# Designing a minibinder for a bacterial RimM domain

How does a small helical protein grip a surface where flexible, positively charged side chains lie beside exposed backbone and nonpolar patches? Charges need partners, and any polar group taken out of water needs a replacement hydrogen bond. This is the problem posed by our site on a bacterial RimM N-terminal domain-containing protein.

Target sequence: MSLISIGIVQKPHGVRGELKIFPKTDFIKERFKKGQVVQFQLNGKTTELVIETTRMHKGSVLIKFEGLNSLNDVEFFHKGELFVPRDEMHELPRR

Starting binder: MSEEEIEEELDRLEDAFDEEFERRIGIGFDDLNEEQWREYYKEYGEFFKKAKEKLERKARRKR

In silico complex, binder last:
């Protein structure tokens, strides 16, 4: 099973565990929905995270993960990459 | 100020803080090295601590 990148963590936003995400997919609503399980890769480590909330702020995607509720929980997540399993419904032919 | 208004103001203050940090350092967040990220997190933590306390104190005084 291969993974595809859906976004890169840019920095924390606020103090309640939100992260500003640079999306790497056109399927933002589908890939960043509540309950989506993602593989988070940072510094050679992979962690499974579940999206709790998603909102838009000034054109950016803000995501909060379940169980990560403070700035301290997510402080050094920058440059971490979010992956989901590749699936055929989201792999359109290139043009 | 309500709790929602405080959060909205913190969002605005954070945007301004980030823009000023990027302007001062001369590069975007994507280009920061590890030392520059540590500088950011230190300044960011201090900024938010002070901003939150100031807004919460202001909200309490208006009661």
């Amino acid at each position: 099973m291969s993974l595809i990148s859906i976004g890169i963590v840019q920095k924390p936003h606020g103090v309640r565990g939100e992260l500003k995400i640079f999306p790497k997919t056109d399927f933002i609503k589908e890939r960043f929905k509540k309950g989506q399980v993602v593989q988070f890769q940072l510094n050679g480590k992979t962690t499974e995270l579940v999206i709790e909330t998603t909102r838009m702020h000034k054109g950016s995607v803000l995501i909060k993960f379940e169980g990560l509720n403070s700035l301290n929980d997510v402080e050094f997540f920058h440059k971490g990459e979010l992956f989901v399993p590749r699936d055929e419904m989201h792999e359109l032919p290139r043009r | 100020m309500s709790e929602e208004e405080i959060e909205e103001e913190l969002d605005r203050l954070e945007d301004a803080f980030d823009e000023e940090f990027e302007r001062r350092i001369g590069i975007g967040f994507d280009d920061l090295n590890e030392e520059q990220w540590r500088e950011y997190y230190k300044e960011y933590g201090e900024f938010f601590k002070k901003a939150k306390e100031k807004l919460e104190r202001k909200a309490r005084r208006k009661r």

The binder's acidic first helix faces the target's Lys11, Arg16, Arg55 and Lys58, while its second helix presents aromatic rings. Each mutant is made from, and compared with, the best design so far, called the reference. All structures and outcomes here are computed rather than measured, and real binding may differ.

## Glu8Arg

What does reversing a charge on the first helix do? Glu8Arg is predicted to be neutral, and the reference stays. Neither side chain makes lasting contact with the target, which probably explains the indifference.

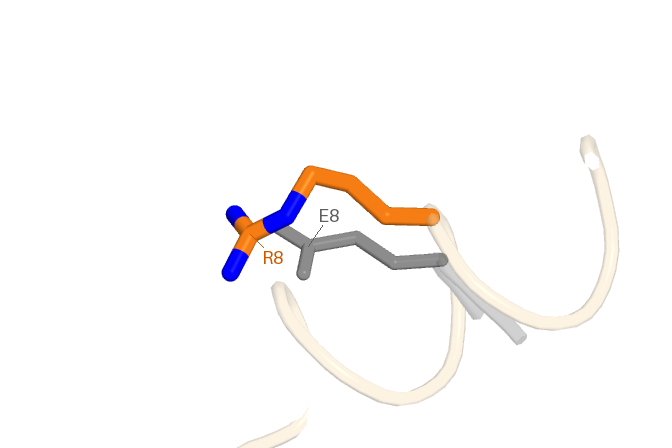
Glu8Arg, with the old side chain gray and the new one orange; target residues, blue in close-ups, are too distant to appear. Only one of the repeated predictions is pictured each time, with dashes for its possible hydrogen bonds; the description keeps to bonds found in a majority of the models.

## Tyr40Ile and Tyr44Phe

Can two second-helix tyrosines become purely nonpolar? Tyr40Ile with Tyr44Phe is strongly disfavored by the calculation. In the reference, Tyr40 rests against the target's Lys11, while Tyr44 meets target Leu71 and hydrogen-bonds to the Gly14 backbone. Phenylalanine cannot make that bond, but the mutant has no reliable placement, and neither edit can be blamed alone.

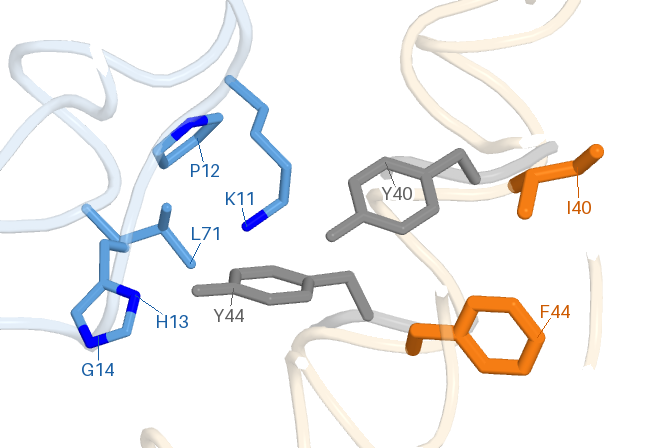
Tyr40Ile and Tyr44Phe overlaid on the reference pose, near target Lys11, Gly14 and Leu71.

## Asp18Gln and Phe48Ser

What about removing a charge and a ring together? Asp18Gln with Phe48Ser gives a poorer predicted binder, whose position is uncertain. It gives up a salt bridge to target Lys11 and the ring covering target Gly14 and Val15; either loss could matter.

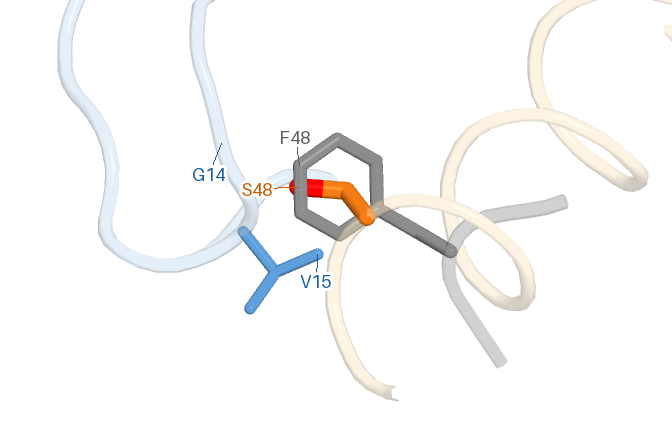
Phe48Ser beside target Gly14 and Val15.

## Tyr41Gln

How much depends on the second helix's Tyr41? Tyr41Gln leaves the prediction essentially unchanged and is not kept. Tyrosine touches the target's Pro12, Glu75, Phe76 and His78, hydrogen-bonding to the last, whereas glutamine only grazes Glu75. The contacts do not explain why this costs so little.

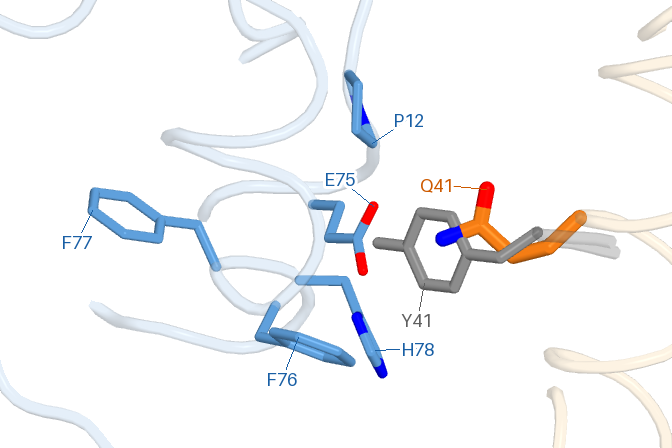
Tyr41Gln among target Pro12, Glu75, Phe76 and His78.

## Asp18Lys, Tyr41Trp and Tyr44Leu

What happens when Asp18Lys, Tyr41Trp and Tyr44Leu arrive together? The combination is predicted to be severely deleterious, with no dependable binding geometry. A positive charge replaces a salt-bridge partner of target Lys11, and leucine lacks the hydroxyl that reaches target Gly14. Both are plausible costs, though inseparable here from the larger ring at binder position 41.

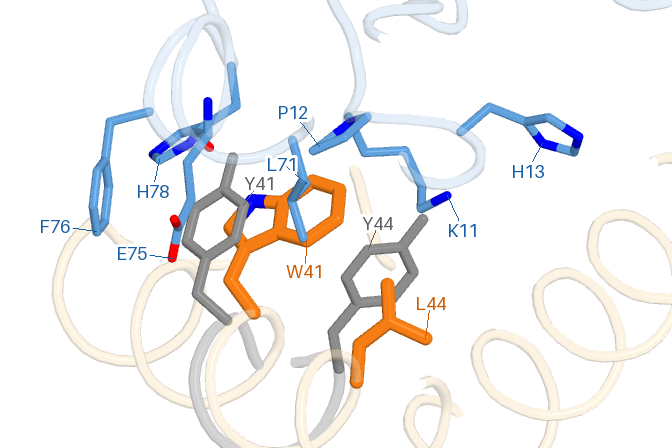
Tyr41Trp and Tyr44Leu overlaid on the reference pose, near target Pro12, Leu71, Glu75 and His78.

## Phe48Met

Does a ring or a flexible chain suit position 48 on the second helix? The calculation favors Phe48Met, which becomes the reference. Phenylalanine lies against target Gly14 and Val15; methionine keeps only Val15, perhaps fitting more easily while remaining nonpolar. Elsewhere, binder Glu7 gains a salt bridge to target Arg55, although it also approaches the target's like-charged Glu18.

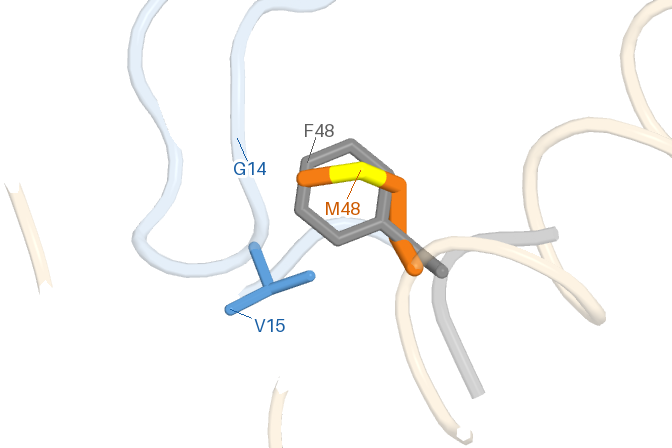
Phe48Met beside target Gly14 and Val15.

## Leu32Asp

Would an acid suit the binder's loop, near target Lys79? Leu32Asp is disfavored. Aspartate does form a salt bridge with the lysine, which leucine merely brushes. However, binder Glu7 loses its bridge to target Arg55, and binder Asp15 its hydrogen bond to target His57. The local gain seems to be paid for elsewhere.

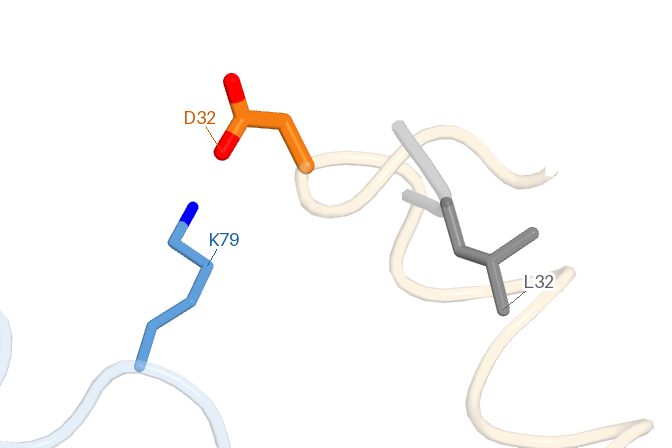
Leu32Asp near target Lys79, with the old binder overlaid on the new pose.

## Asp11Tyr, Asp18Trp and Trp37Tyr

How do the aromatic edits Asp11Tyr, Asp18Trp and Trp37Tyr fare? This mutant is a far poorer predicted binder and cannot be placed with confidence. It removes the acids paired with target Arg55 and Lys11 and shrinks the ring lying against target Lys11 and His78. Lost charge pairing is a likely contributor, but no edit is isolated.

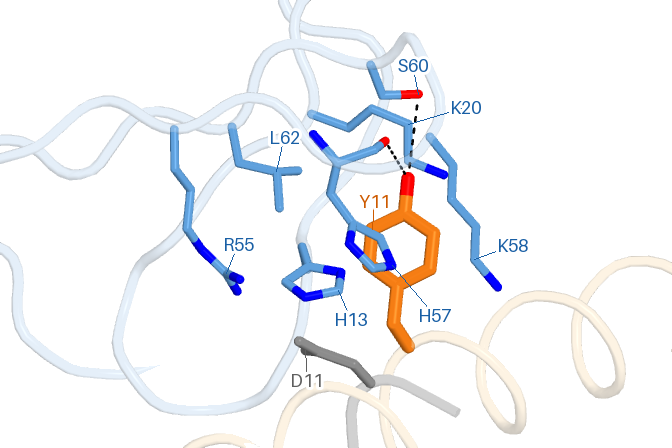
Asp11Tyr near target His13, Arg55 and His57.

## Tyr41Trp

What does Tyr41Trp do by itself? It is predicted to be beneficial and is carried forward. The indole keeps target Pro12 and Glu75, trades Phe76 and His78 for Leu71 and Asn72, and hydrogen-bonds to Glu75. Binder Trp37 and Tyr44 also settle against target Pro12, suggesting that the whole aromatic group fits better. An edit from a disfavored combination can thus help alone.

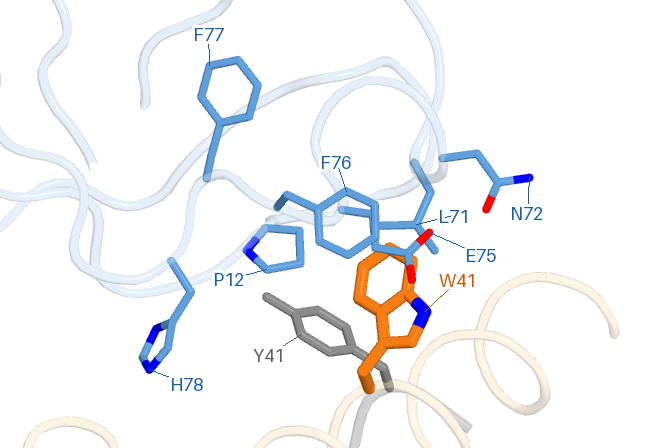
Tyr41Trp among target Pro12, Leu71, Asn72 and Glu75.

## Glu7Asp, Glu14Asp and Lys49Tyr

What if two acids shorten and the second helix gains a ring? Glu7Asp, Glu14Asp and Lys49Tyr together make a better predicted binder, the new reference. The shorter acids keep their bridges to target Arg16 and Lys11. Tyr49 reaches target Val15 and Leu71, where lysine had no stable contact, while binder Met48 draws back. The new nonpolar cover may help, but credit belongs to the set.

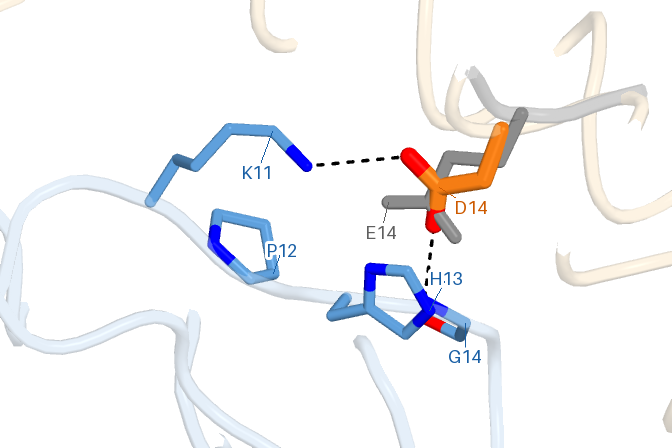
Glu14Asp beside target Lys11, His13 and Gly14.

## Glu3Asp and Met48Phe

Can another acid shorten while phenylalanine returns? Glu3Asp with Met48Phe is heavily disfavored. Asp3 loses glutamate's bridge to target Arg16, and Phe48 only skims target Val15. Binder Asp14 also loses its hydrogen bond to the target's Gly14 backbone, hinting at a wider shift that either edit could cause.

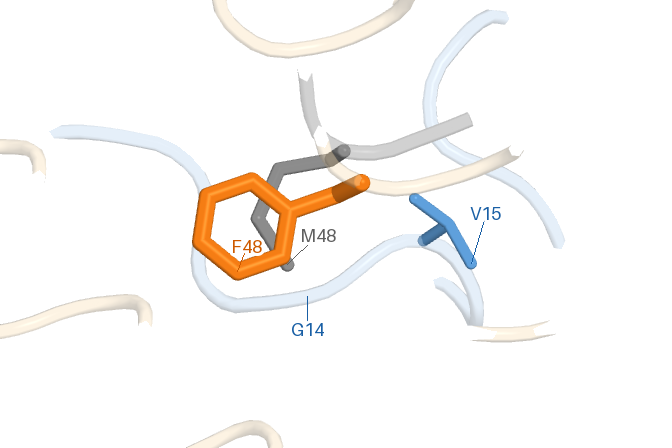
Met48Phe beside target Gly14 and Val15.

## Asp15Tyr

Could a ring serve in place of the first helix's Asp15? Asp15Tyr is predicted to be deleterious. Aspartate hydrogen-bonds to target His57 and pairs with Lys58, whereas tyrosine simply leans on that lysine. Hydrogen bonds to target Gly14 and Glu75 disappear too. Bulk appears to be a poor substitute for these polar links.

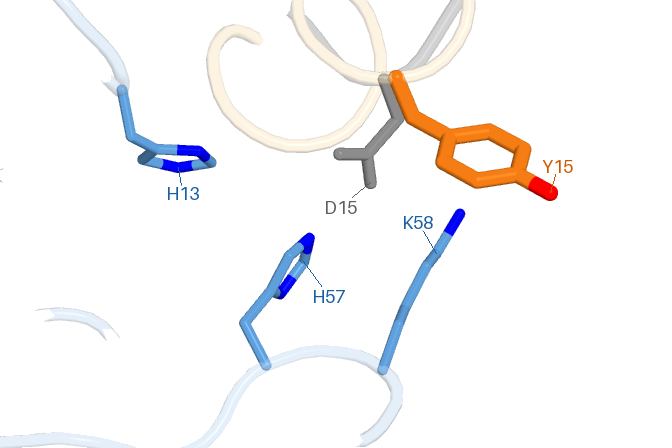
Asp15Tyr near target His13, His57 and Lys58.

## Phe29Leu and Lys52Val

What follows from smaller side chains in the loop and second helix? Phe29Leu with Lys52Val is favored by the calculation, and both enter the reference. Phe29 rests on target Lys11 and Lys52 on target Val15, but their replacements scarcely reach them. Hydrogen bonds to target His13 and Glu75 are also lost, so the contacts leave this gain unexplained.

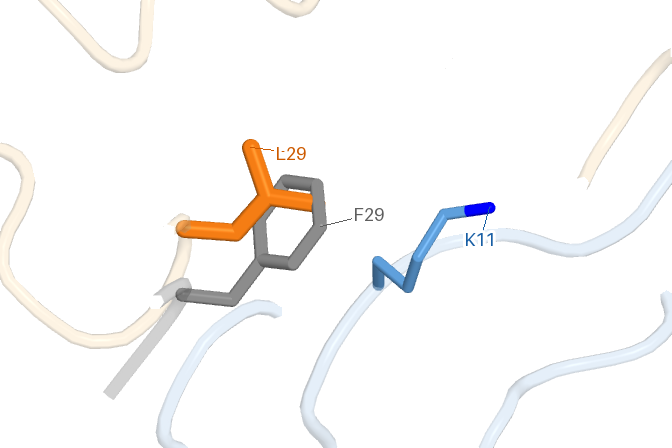
Phe29Leu beside target Lys11.

## Asp15Tyr and Arg38Thr

How does Asp15Tyr behave alongside Arg38Thr on the second helix? The result is a much poorer predicted binder. Tyr15 gives up the links to target His57 and Lys58, and Thr38 loses arginine's bridge to target Glu75. Removing charge pairs from both helices may compound the damage, though Arg38Thr is not tested alone.

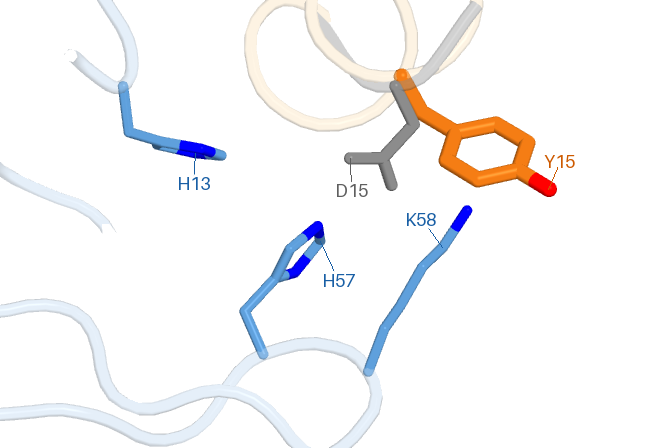
Asp15Tyr with target His13, His57 and Lys58.

## Trp37Asn

Can a small polar residue stand in for the second helix's Trp37? The calculation strongly disfavors Trp37Asn. Tryptophan spans target Lys11, Pro12 and His78; asparagine holds only His78, albeit with a new hydrogen bond. Binder Asp15 also parts from target His57. The broad ring probably helps seat the entire binder.

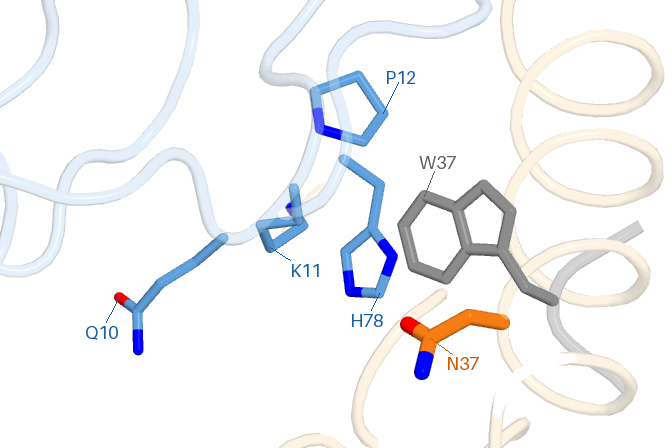
Trp37Asn among target Gln10, Lys11, Pro12 and His78.

## Glu3Gln and Trp41Leu

And what of Glu3Gln with Trp41Leu? The pair is predicted to be neutral, so the reference stands. Gln3 brushes target Arg16, which Glu3 no longer holds. Leucine keeps target Pro12 and Glu75 but loses Leu71, suggesting that a smaller nonpolar group can suffice in this setting.

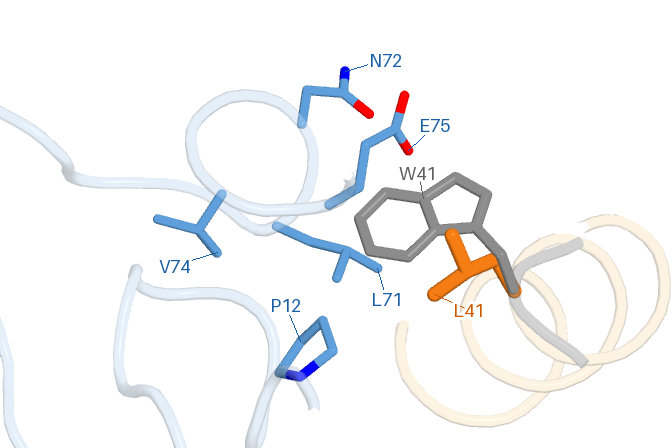
Trp41Leu near target Pro12, Leu71 and Glu75.

## What this target asks of a binder

The best design carries Glu7Asp, Glu14Asp, Phe29Leu, Tyr41Trp, Phe48Met, Lys49Tyr and Lys52Val. It is a far better predicted binder than the start, with a confidently modelled interface.

Final binder: MSEEEIDEELDRLDDAFDEEFERRIGIGLDDLNEEQWREYWKEYGEFMYKAVEKLERKARRKR

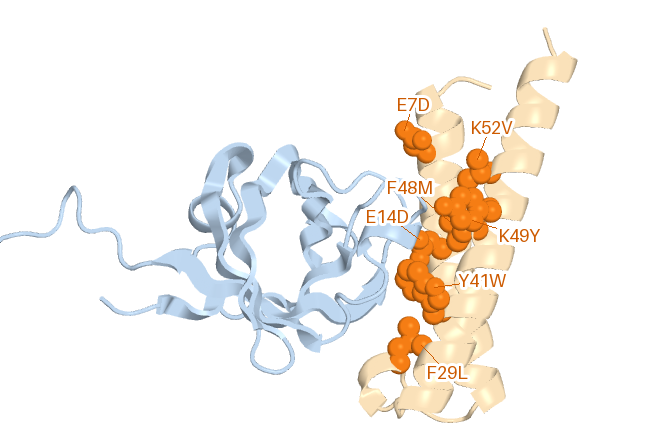
The final complex, with the target pale blue, the binder pale orange and side chains that differ from the start as orange spheres.

On the first helix, the predictions favor a row of short acids: Asp7 for target Arg16, Asp11 for target His13 and Arg55, Asp15 for target His57 and Lys58, and Asp14 and Asp18 for target Lys11. Binder Asp14 and Tyr44 both hydrogen-bond to the target's Gly14 backbone, and several disfavored mutants lose the Asp14 bond.

On the second helix, they favor broad rings: Trp37 over target Lys11, Pro12 and His78, Tyr40 on target Lys11, and Tyr44 and Tyr49 around target Leu71. Binder Arg38 complements target Glu75. Binder position 41 prefers tryptophan to tyrosine but tolerates smaller residues, and position 48 does better with methionine than phenylalanine.

The predictions argue against exchanging interface acids for rings, shrinking Trp37, or removing Tyr40 and Tyr44 together. They also caution against any new salt bridge or hydrogen bond that comes at the expense of established contacts.